Scientist: The target is the AP2-like integrase N-terminal domain-containing protein from Phytohabitans: MARLAKLVEQANLISHEPIPGTPGVLVQVQLHHDRDRGWWEVTARETRGDRRKTQQRYQSEQEAQEVLGRVYALYEGQGRWEVQNYRER

The starting nanobody, numbered sequentially along its chain, is: QVQLVESGGGLVQAGGSLRLSCAASGSPISTLVTGWYRQAPGKQRDFLAVILPSGTTEYADSVKGRFTISRDNAKNTAYLQMNSLKVEDTAVYYCAAYKTGYGNRIYWGQGTQVTVSS

Predicted starting complex, target first:
């Protein structure tokens, strides 16, 4: 079943040093917004190693966007972020 | 859109201290995710420290306890206080800012050289 929350932003950290036979994406980050329930959800997922996944919900977009920015900043330099934004302006 | 200018680099003796500045324009620094990075010749650019809009800070293990990130919102400027400097801290230091929301982007300064001599 598809998620009820709308995908607002997705970012993939593309490895500078690809390893054959492994995913080229090191980390995927997603921001979802559930308009009916009012929460914003950040999901971050590592694709190698322990394949850690974190998922947390926030009552404001500002809080969720701050968390996104933190992830972008912490991983900056390990790869190249490809960011897609799905919200209307 | 956002412009960043680093300053305060220079030559310093090992064990010494230096404070870098990152002056922002085009957006209030209080709304930015602002970080410091460094790059030595032939090496990858390393994360050092970040300060979030909330004021929360985070540091790379390699500099924790020696470096402090801060900002002055009235001056629209972020700082990196570097203490107990070592020769291996020699690098070009960059500030960068992430402007969150629609059209998310990272902006880089031009860098400032820090050289630590024994």
């Amino acid at each position: 079943m598809a998620r009820l929350a709308k995908l607002v932003e997705q970012a993939n950290l593309i490895s500078h040093e690809p390893i054959p036979g492994t995913p080229g994406v090191l980390v995927q980050v997603q921001l979802h917004h559930d308009r009916d329930r009012g929460w914003w959800e950040v999901t971050a997922r590592e694709t190698r190693g322990d394949r850690r996944k974190t998922q947390q919900r926030y009552q404001s977009e500002q809080e969720a966007q701050e968390v996104l920015g933190r992830v972008y900043a912490l991983y900056e330099g390990q790869g190249r972020w490809e960011v897609q934004n799905y919200r209307e302006r | 859109q956002v412009q960043l200018v680093e300053s305060g680099g220079g030559l310093v003796q090992a064990g010494g201290s230096l404070r870098l500045s990152c002056a922002a324009s085009g957006s209030p620094i209080s709304t930015l995710v602002t970080g410091w990075y460094r790059q030595a010749p032939g090496k990858q650019r390393d994360f050092l420290a970040v300060i979030l809009p909330s004021g929360t800070t985070e540091y790379a293990d390699s500099v924790k306890g020696r470096f402090t990130i801060s900002r002055d919102n009235a001056k629209n400027t972020a700082y990196l206080q570097m203490n107990s400097l070592k020769v291996e801290d020699t690098a070009v230091y960059y500030c960068a800012a992430y402007k969150t929301g629609y059209g998310n982007r990272i902006y880089w300064g031009q860098g400032t050289q820090v050289t630590v001599s024994s």

Colleague: Every structure and binding effect we discuss is predicted by computation, not measured.

Scientist: The binder's Pro53, in CDR2, rests against target Glu66, and its Tyr102, in CDR3, against target Asn85 and Arg87. Does Pro53Asp/Tyr102Pro do anything to binding?

Colleague: Yes, it greatly weakens predicted binding, leaving no reliable pose. Aspartate may repel Glu66, and proline may distort CDR3, but the two effects can't be separated. The starting design remains our baseline, the best so far.

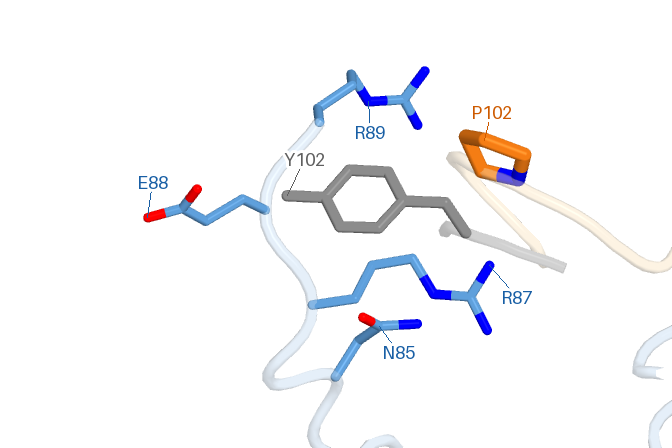
Tyr102Pro near target Asn85, Arg87, Glu88 and Arg89, with the old side chain gray, the new one orange and target residues blue. The close-ups each come from a single predicted structure, whose polar contacts are dashed; the description keeps to bonds found in a majority of the models.

Scientist: In CDR3, Tyr98 touches target Tyr72, and Gly101's backbone hydrogen-bonds to target Gln65. What is the net effect of Tyr98Val/Gly101Gln?

Colleague: A large predicted loss, with no convincing complex. Valine removes an aromatic ring, while glutamine may restrict a turn that needs glycine's flexibility. Either could be responsible.

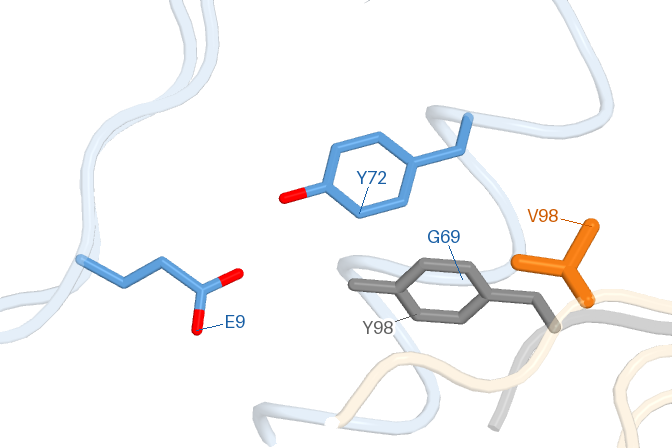
Tyr98Val beside target Glu9, Gly69 and Tyr72.

Scientist: Val33, in CDR1, sits against target Gly69, while Asn104, in CDR3, has no consistent partner. Does Val33Thr/Asn104Leu weaken or strengthen the grip?

Colleague: It strengthens the predicted grip and becomes the baseline. Thr33 still meets Gly69, and Leu104 reaches target Tyr72 and Trp81. The binder's Thr100 gains contacts with target Gln65, Leu68 and Tyr72, although its Ile106 leaves target Glu76. Covering aromatic surface with leucine plausibly helps, but neither mutation can take sole credit.

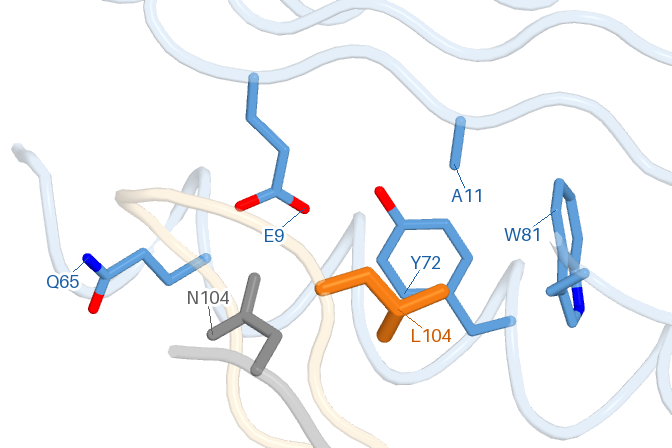
Asn104Leu among target Glu9, Ala11, Gln65, Tyr72 and Trp81.

Scientist: With Thr33 now lying on target Gly69, what is the expected effect of Thr33Arg?

Colleague: Binding is expected to fall sharply, and no dependable pose emerges. Gly69 has no side chain, so the target's helix can come very close here. A long, charged arginine probably fits poorly, especially near target Arg70.

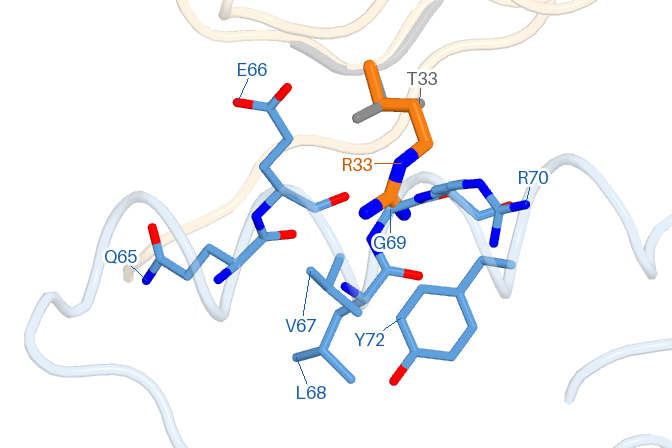
Thr33Arg against the target stretch from Gln65 to Tyr72, including Gly69 and Arg70.

Scientist: Thr100 hydrogen-bonds to the backbone of target Gln65 and touches Leu68 and Tyr72. Pairing it with Thr33, over target Gly69, does Thr33Asn/Thr100His change binding at all?

Colleague: Yes, predicted binding is far weaker, with no trustworthy pose. Both sites lose a compact, branched side chain that may fit closely against the helix. The blame can't be divided.

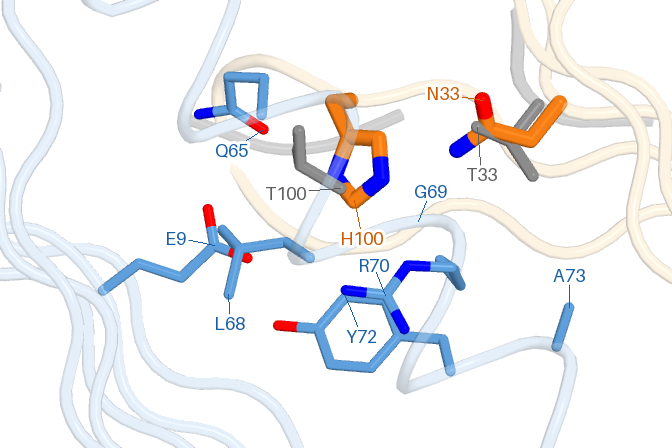
Thr33Asn/Thr100His near target Gln65, Leu68, Gly69, Arg70 and Tyr72.

Scientist: What is the net effect of Thr100Gly, which removes the side chain meeting target Gln65, Leu68 and Tyr72?

Colleague: A net loss in predicted binding. Gly100 only grazes Gln65. The binder's Gly101 and Tyr102 also lose backbone hydrogen bonds to target Glu9, and its Ile106 slips off target Trp81. Threonine seems both to fill space and to steady the loop.

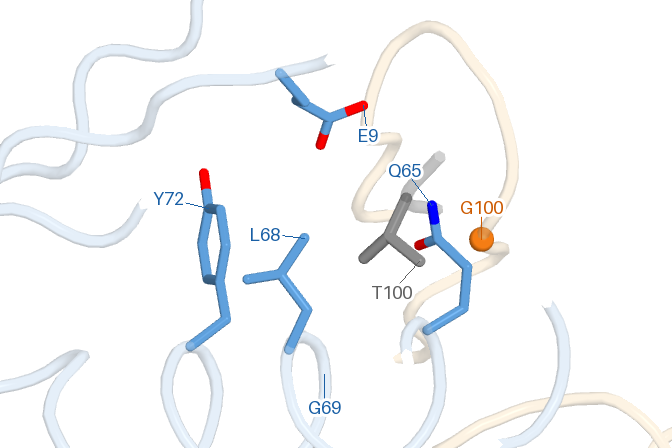
Thr100Gly beside target Glu9, Gln65, Leu68, Gly69 and Tyr72.

Scientist: In this baseline, Tyr102 touches target Val8, and its backbone bonds to target Glu9. Does Tyr102Phe loosen or tighten the grip?

Colleague: Neither, the predicted grip is essentially unchanged. Phe102 lies against target Arg87, and the binder's Gly101 trades its bond to Glu9 for bonds to target Gln65 and Arg87. The tyrosine hydroxyl looks dispensable, but we keep the baseline.

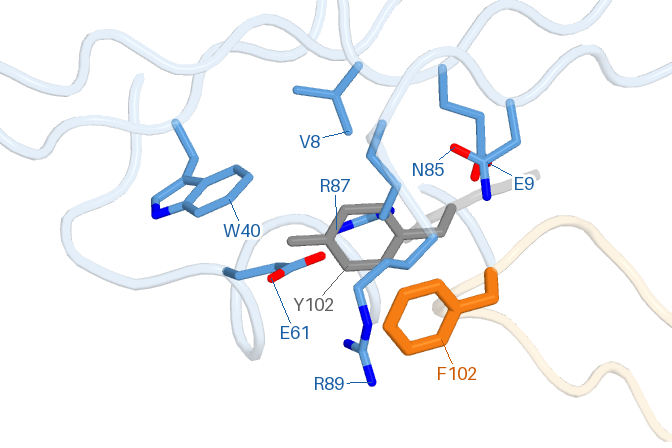
Tyr102Phe with target Val8, Glu9, Asn85, Arg87 and Arg89.

Scientist: And the expected effect of Tyr102Met, replacing that ring beside target Val8 and Glu9?

Colleague: Essentially none is expected. Met102 only brushes target Asn85, and the binder's Gly101 again switches from target Glu9 to Gln65. Even the ring seems optional, perhaps because the loop tip can settle in several ways. Tyrosine stays.

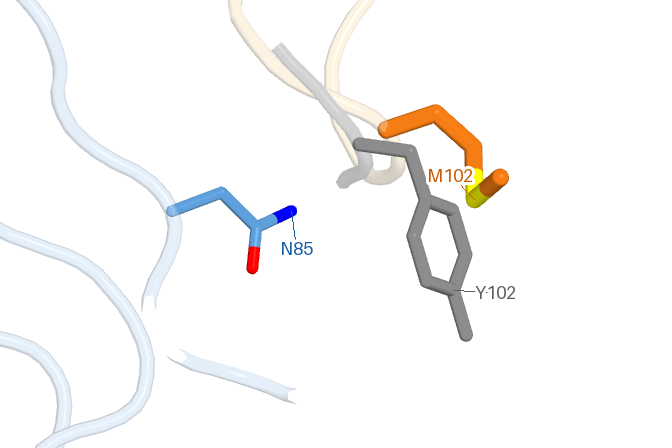
Tyr102Met near target Asn85.

Scientist: Glu58, in CDR2, forms a salt bridge with target Arg70. Does Glu58Ile do anything to binding?

Colleague: Yes, it severely weakens predicted binding, and the binder has no well-defined placement. Isoleucine cannot balance arginine's positive charge, which suggests that this salt bridge is an anchor.

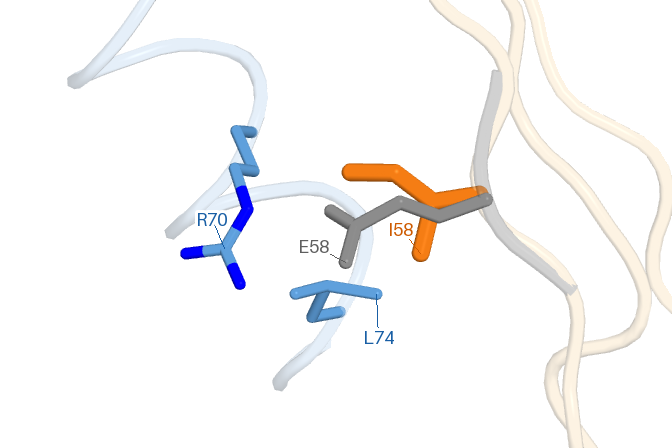
Glu58Ile facing target Arg70 and Leu74.

Scientist: Tyr98 now lies across target Tyr72, Ala73 and Glu76, and hydrogen-bonds to Glu76. What is the net effect of Tyr98Val alone?

Colleague: No net effect is predicted, so it isn't kept. Val98 retains Tyr72 and Ala73, while the binder's Ile106 picks up Glu76. CDR3 exchanges bonds to target Glu9 for bonds to Gln65. This casts suspicion on Gly101Gln in the earlier pair, although that variant had a different baseline.

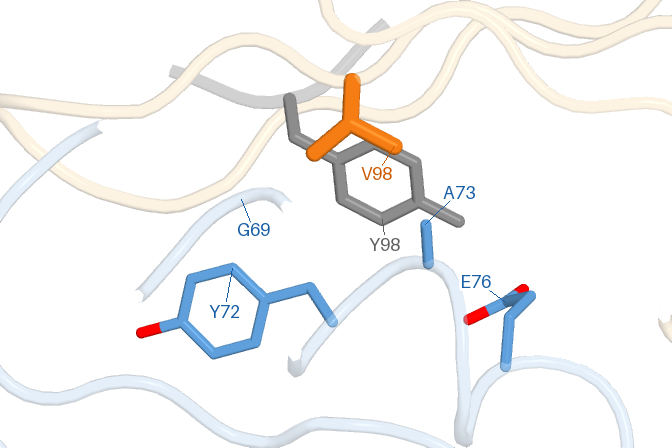
Tyr98Val beside target Gly69, Tyr72, Ala73 and Glu76.

Scientist: Leu104 contacts target Tyr72 and Trp81. Does Leu104Ile weaken or strengthen the hold?

Colleague: Neither, the modelled hold is about the same. Ile104 keeps Tyr72 and touches target Val83 in place of Trp81. This patch apparently doesn't demand one exact shape. Leucine remains in the baseline.

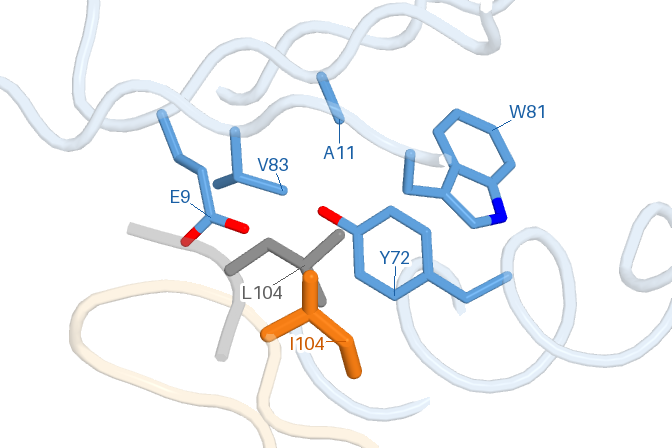
Leu104Ile among target Glu9, Ala11, Tyr72, Trp81 and Val83.

Scientist: Tyr98 has its ring on target Tyr72, Ala73 and Glu76, and a hydrogen bond to Glu76. What should we expect from Tyr98Phe?

Colleague: It is expected to enhance binding, and it becomes the baseline. Phe98 touches all three residues without the hydrogen bond. The binder's Gly101 bonds to target Gln65 and Arg87 instead of Glu9, but that also happened with the neutral Tyr102Phe, so contacts don't fully explain the gain. Perhaps the ring covers more surface than valine while avoiding the cost of stripping water from a hydroxyl.

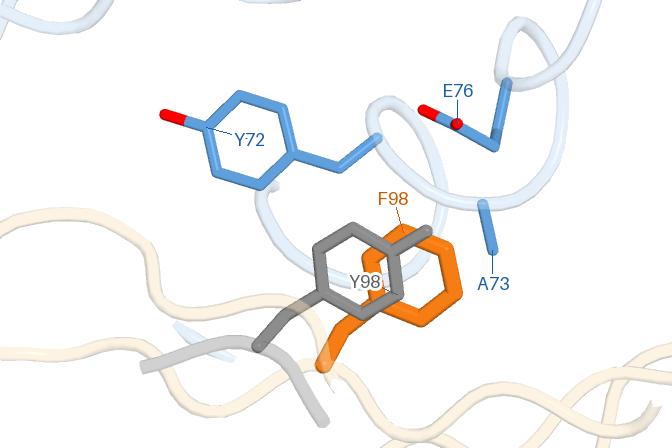
Tyr98Phe against target Tyr72, Ala73 and Glu76.

Scientist: Glu58 pairs with target Arg70 and touches Leu74, while Ile106, in CDR3, skims target Glu76. Does Glu58Lys/Ile106Phe affect binding?

Colleague: Yes, predicted binding drops steeply, with no credible pose. Lysine puts a positive charge opposite Arg70. That fits the result for Glu58Ile, though the bulkier Phe106 may contribute too.

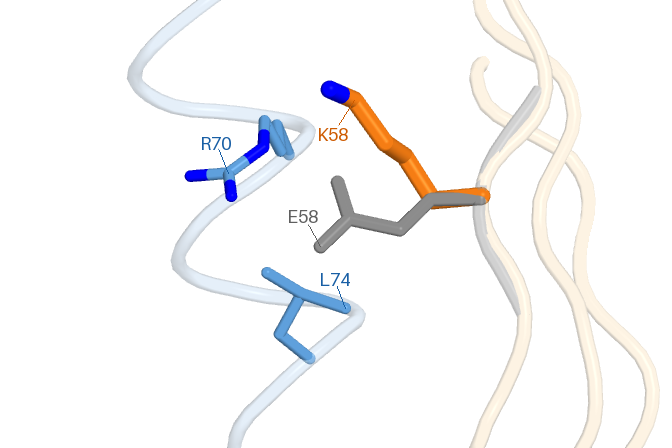
Glu58Lys facing target Arg70 and Leu74.

Scientist: What is the net effect of Thr33Tyr, at the contact with target Gly69?

Colleague: A predicted loss, though a pose survives. Tyr33 touches Gly69 and target Glu66, and hydrogen-bonds to the backbone of target Gln65. Meanwhile the binder's Pro53 loses Glu66, and its Gly101 moves from Gln65 to target Asn85. The ring seems to win its contacts by displacing its neighbors.

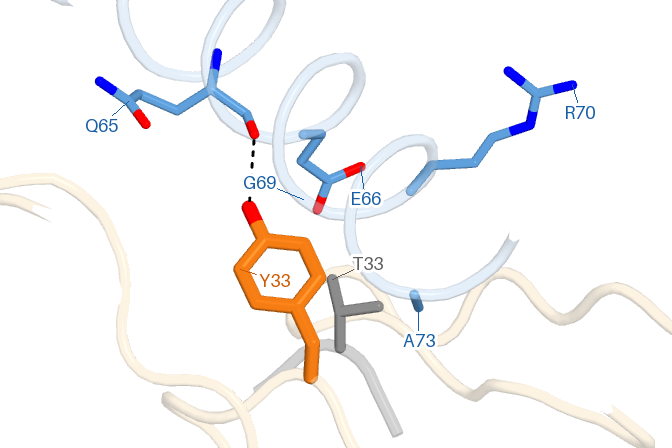
Thr33Tyr among target Gln65, Glu66, Gly69, Arg70 and Ala73.

Scientist: Phe98 covers target Tyr72, Ala73 and Glu76, and Thr100 bonds to target Gln65 and touches Tyr72. Does Phe98Ala/Thr100Gln loosen or tighten the grip?

Colleague: It greatly loosens the predicted grip, leaving the pose uncertain. Alanine may leave a gap that valine could still partly fill, and glutamine may be too long for threonine's space. Their shares are unknown.

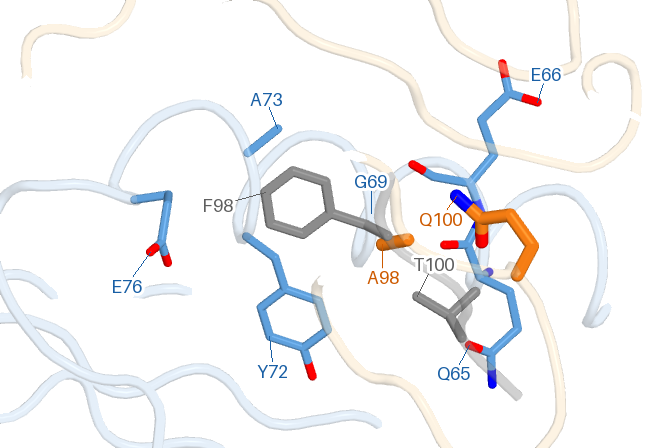
Phe98Ala/Thr100Gln along target Gln65, Gly69, Tyr72, Ala73 and Glu76.

Scientist: What is the expected effect of Thr100Lys alone, at that contact with target Gln65 and Tyr72?

Colleague: Binding is expected to diminish greatly, and no reliable complex forms. Lysine probably pushes too much length and charge into a snug site. Together with the glycine result, this suggests that position 100 needs a side chain, but a small one.

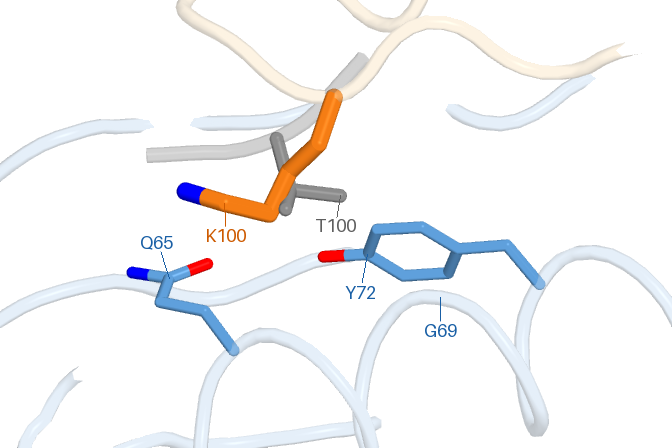
Thr100Lys beside target Gln65, Gly69 and Tyr72.

Scientist: Pro53 leans on target Glu66. Does Pro53Gly do anything to binding?

Colleague: Not really, it is predicted to be neutral, so proline stays. Gly53 offers Glu66 a backbone hydrogen bond, which proline, lacking an amide hydrogen, cannot donate. That may offset the lost packing.

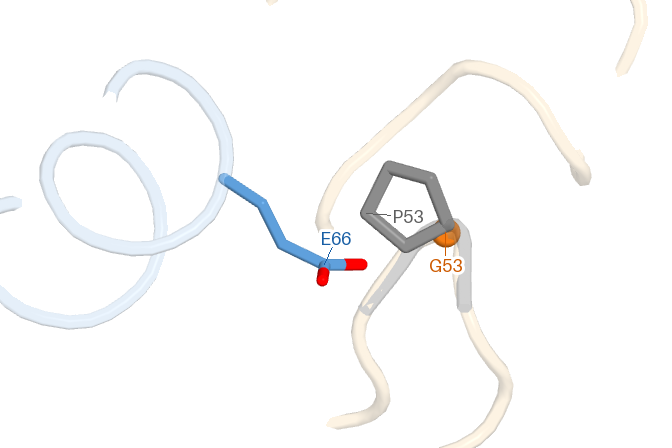
Pro53Gly next to target Glu66.

Scientist: Thr33 meets target Gly69, and Phe98 spans target Tyr72, Ala73 and Glu76. What is the net effect of Thr33Gly/Phe98Arg?

Colleague: A large predicted loss, with no settled pose. Glycine may leave a hollow over Gly69, while arginine brings charge onto a largely nonpolar patch. Either or both could matter.

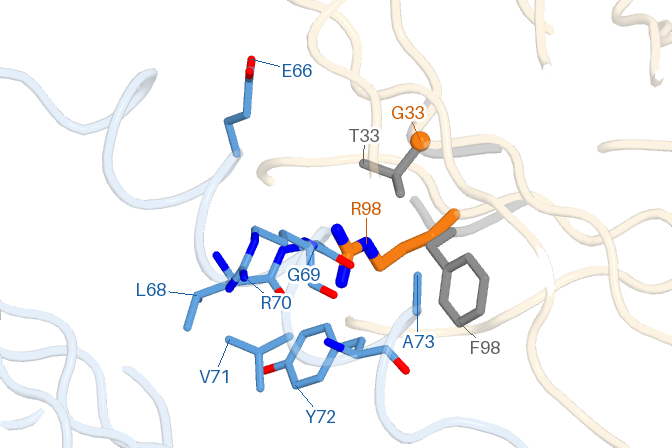
Thr33Gly/Phe98Arg along target Glu66, Gly69, Arg70, Tyr72 and Ala73.

Scientist: Leu104 currently touches target Tyr72, Trp81 and Val83. Does Leu104Thr weaken or strengthen the grip?

Colleague: It strengthens the predicted grip and is kept. Thr104 stays on Tyr72 and hydrogen-bonds to target Glu9 through both its backbone and its side chain. The binder's Ile106 takes up Trp81, while its Thr100 leaves Tyr72 and packs against target Gln65. Threonine probably suits this border between aromatic and acidic surface, combining a methyl group with a hydroxyl that leucine and isoleucine lack. The original asparagine was polar too, so shape likely matters as well.

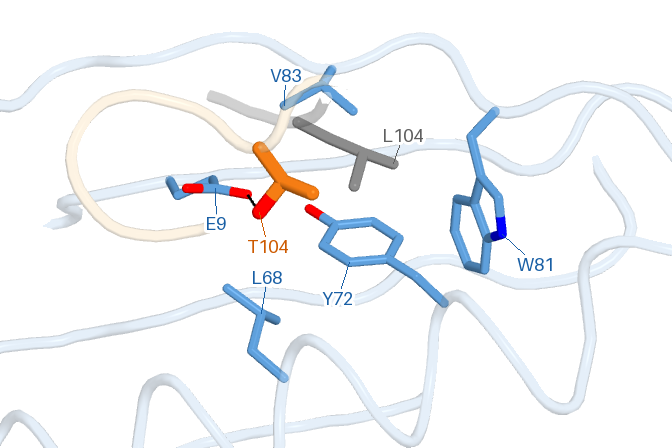
Leu104Thr among target Glu9, Leu68, Tyr72, Trp81 and Val83.

Scientist: Which design is best overall?

Colleague: That one, carrying Val33Thr/Tyr98Phe/Asn104Thr relative to the start. It is predicted to bind far better, with a confidently modelled interface. Its sequence is: QVQLVESGGGLVQAGGSLRLSCAASGSPISTLTTGWYRQAPGKQRDFLAVILPSGTTEYADSVKGRFTISRDNAKNTAYLQMNSLKVEDTAVYYCAAFKTGYGTRIYWGQGTQVTVSS

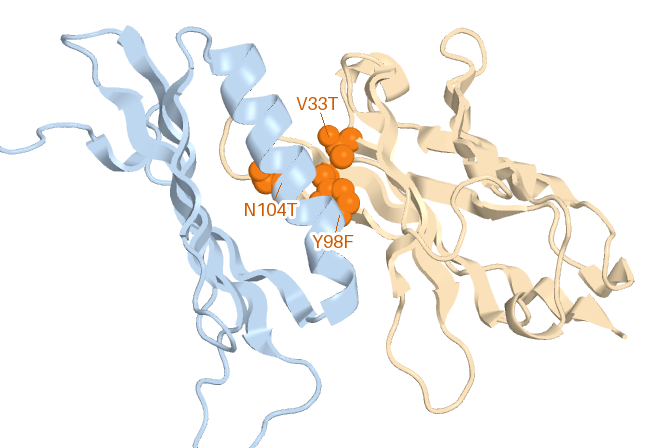
The whole final complex, with the target pale blue, the binder pale orange and the side chains that differ from the start as orange spheres.

Scientist: So what does this target want from a binder?

Colleague: The predictions favor a close fit along the target helix from Gln65 to Glu76. On the binder, that means an acidic Glu58 opposite target Arg70, a small branched residue at 33 over target Gly69, and a compact Thr100 against target Gln65. Position 98 does best with phenylalanine across target Tyr72, Ala73 and Glu76. Beside the helix, Thr104 bridges target Tyr72 and Glu9, and Gly101, which bonds through its backbone, seems worth keeping.

Other binder residues complete the modelled interface but were never varied. Leu52 and Ser54 meet target Glu66, Val50 meets Ala73, and the framework's Tyr37, Phe47 and Trp108 cover target Ala73, Leu74 and Glu76.

There is some freedom at binder positions 53, which accepts glycine, and 102, which accepts phenylalanine or methionine. The predictions argue against losing the negative charge at 58, stripping the side chain from 100, or putting long or bulky residues at 33 or 100.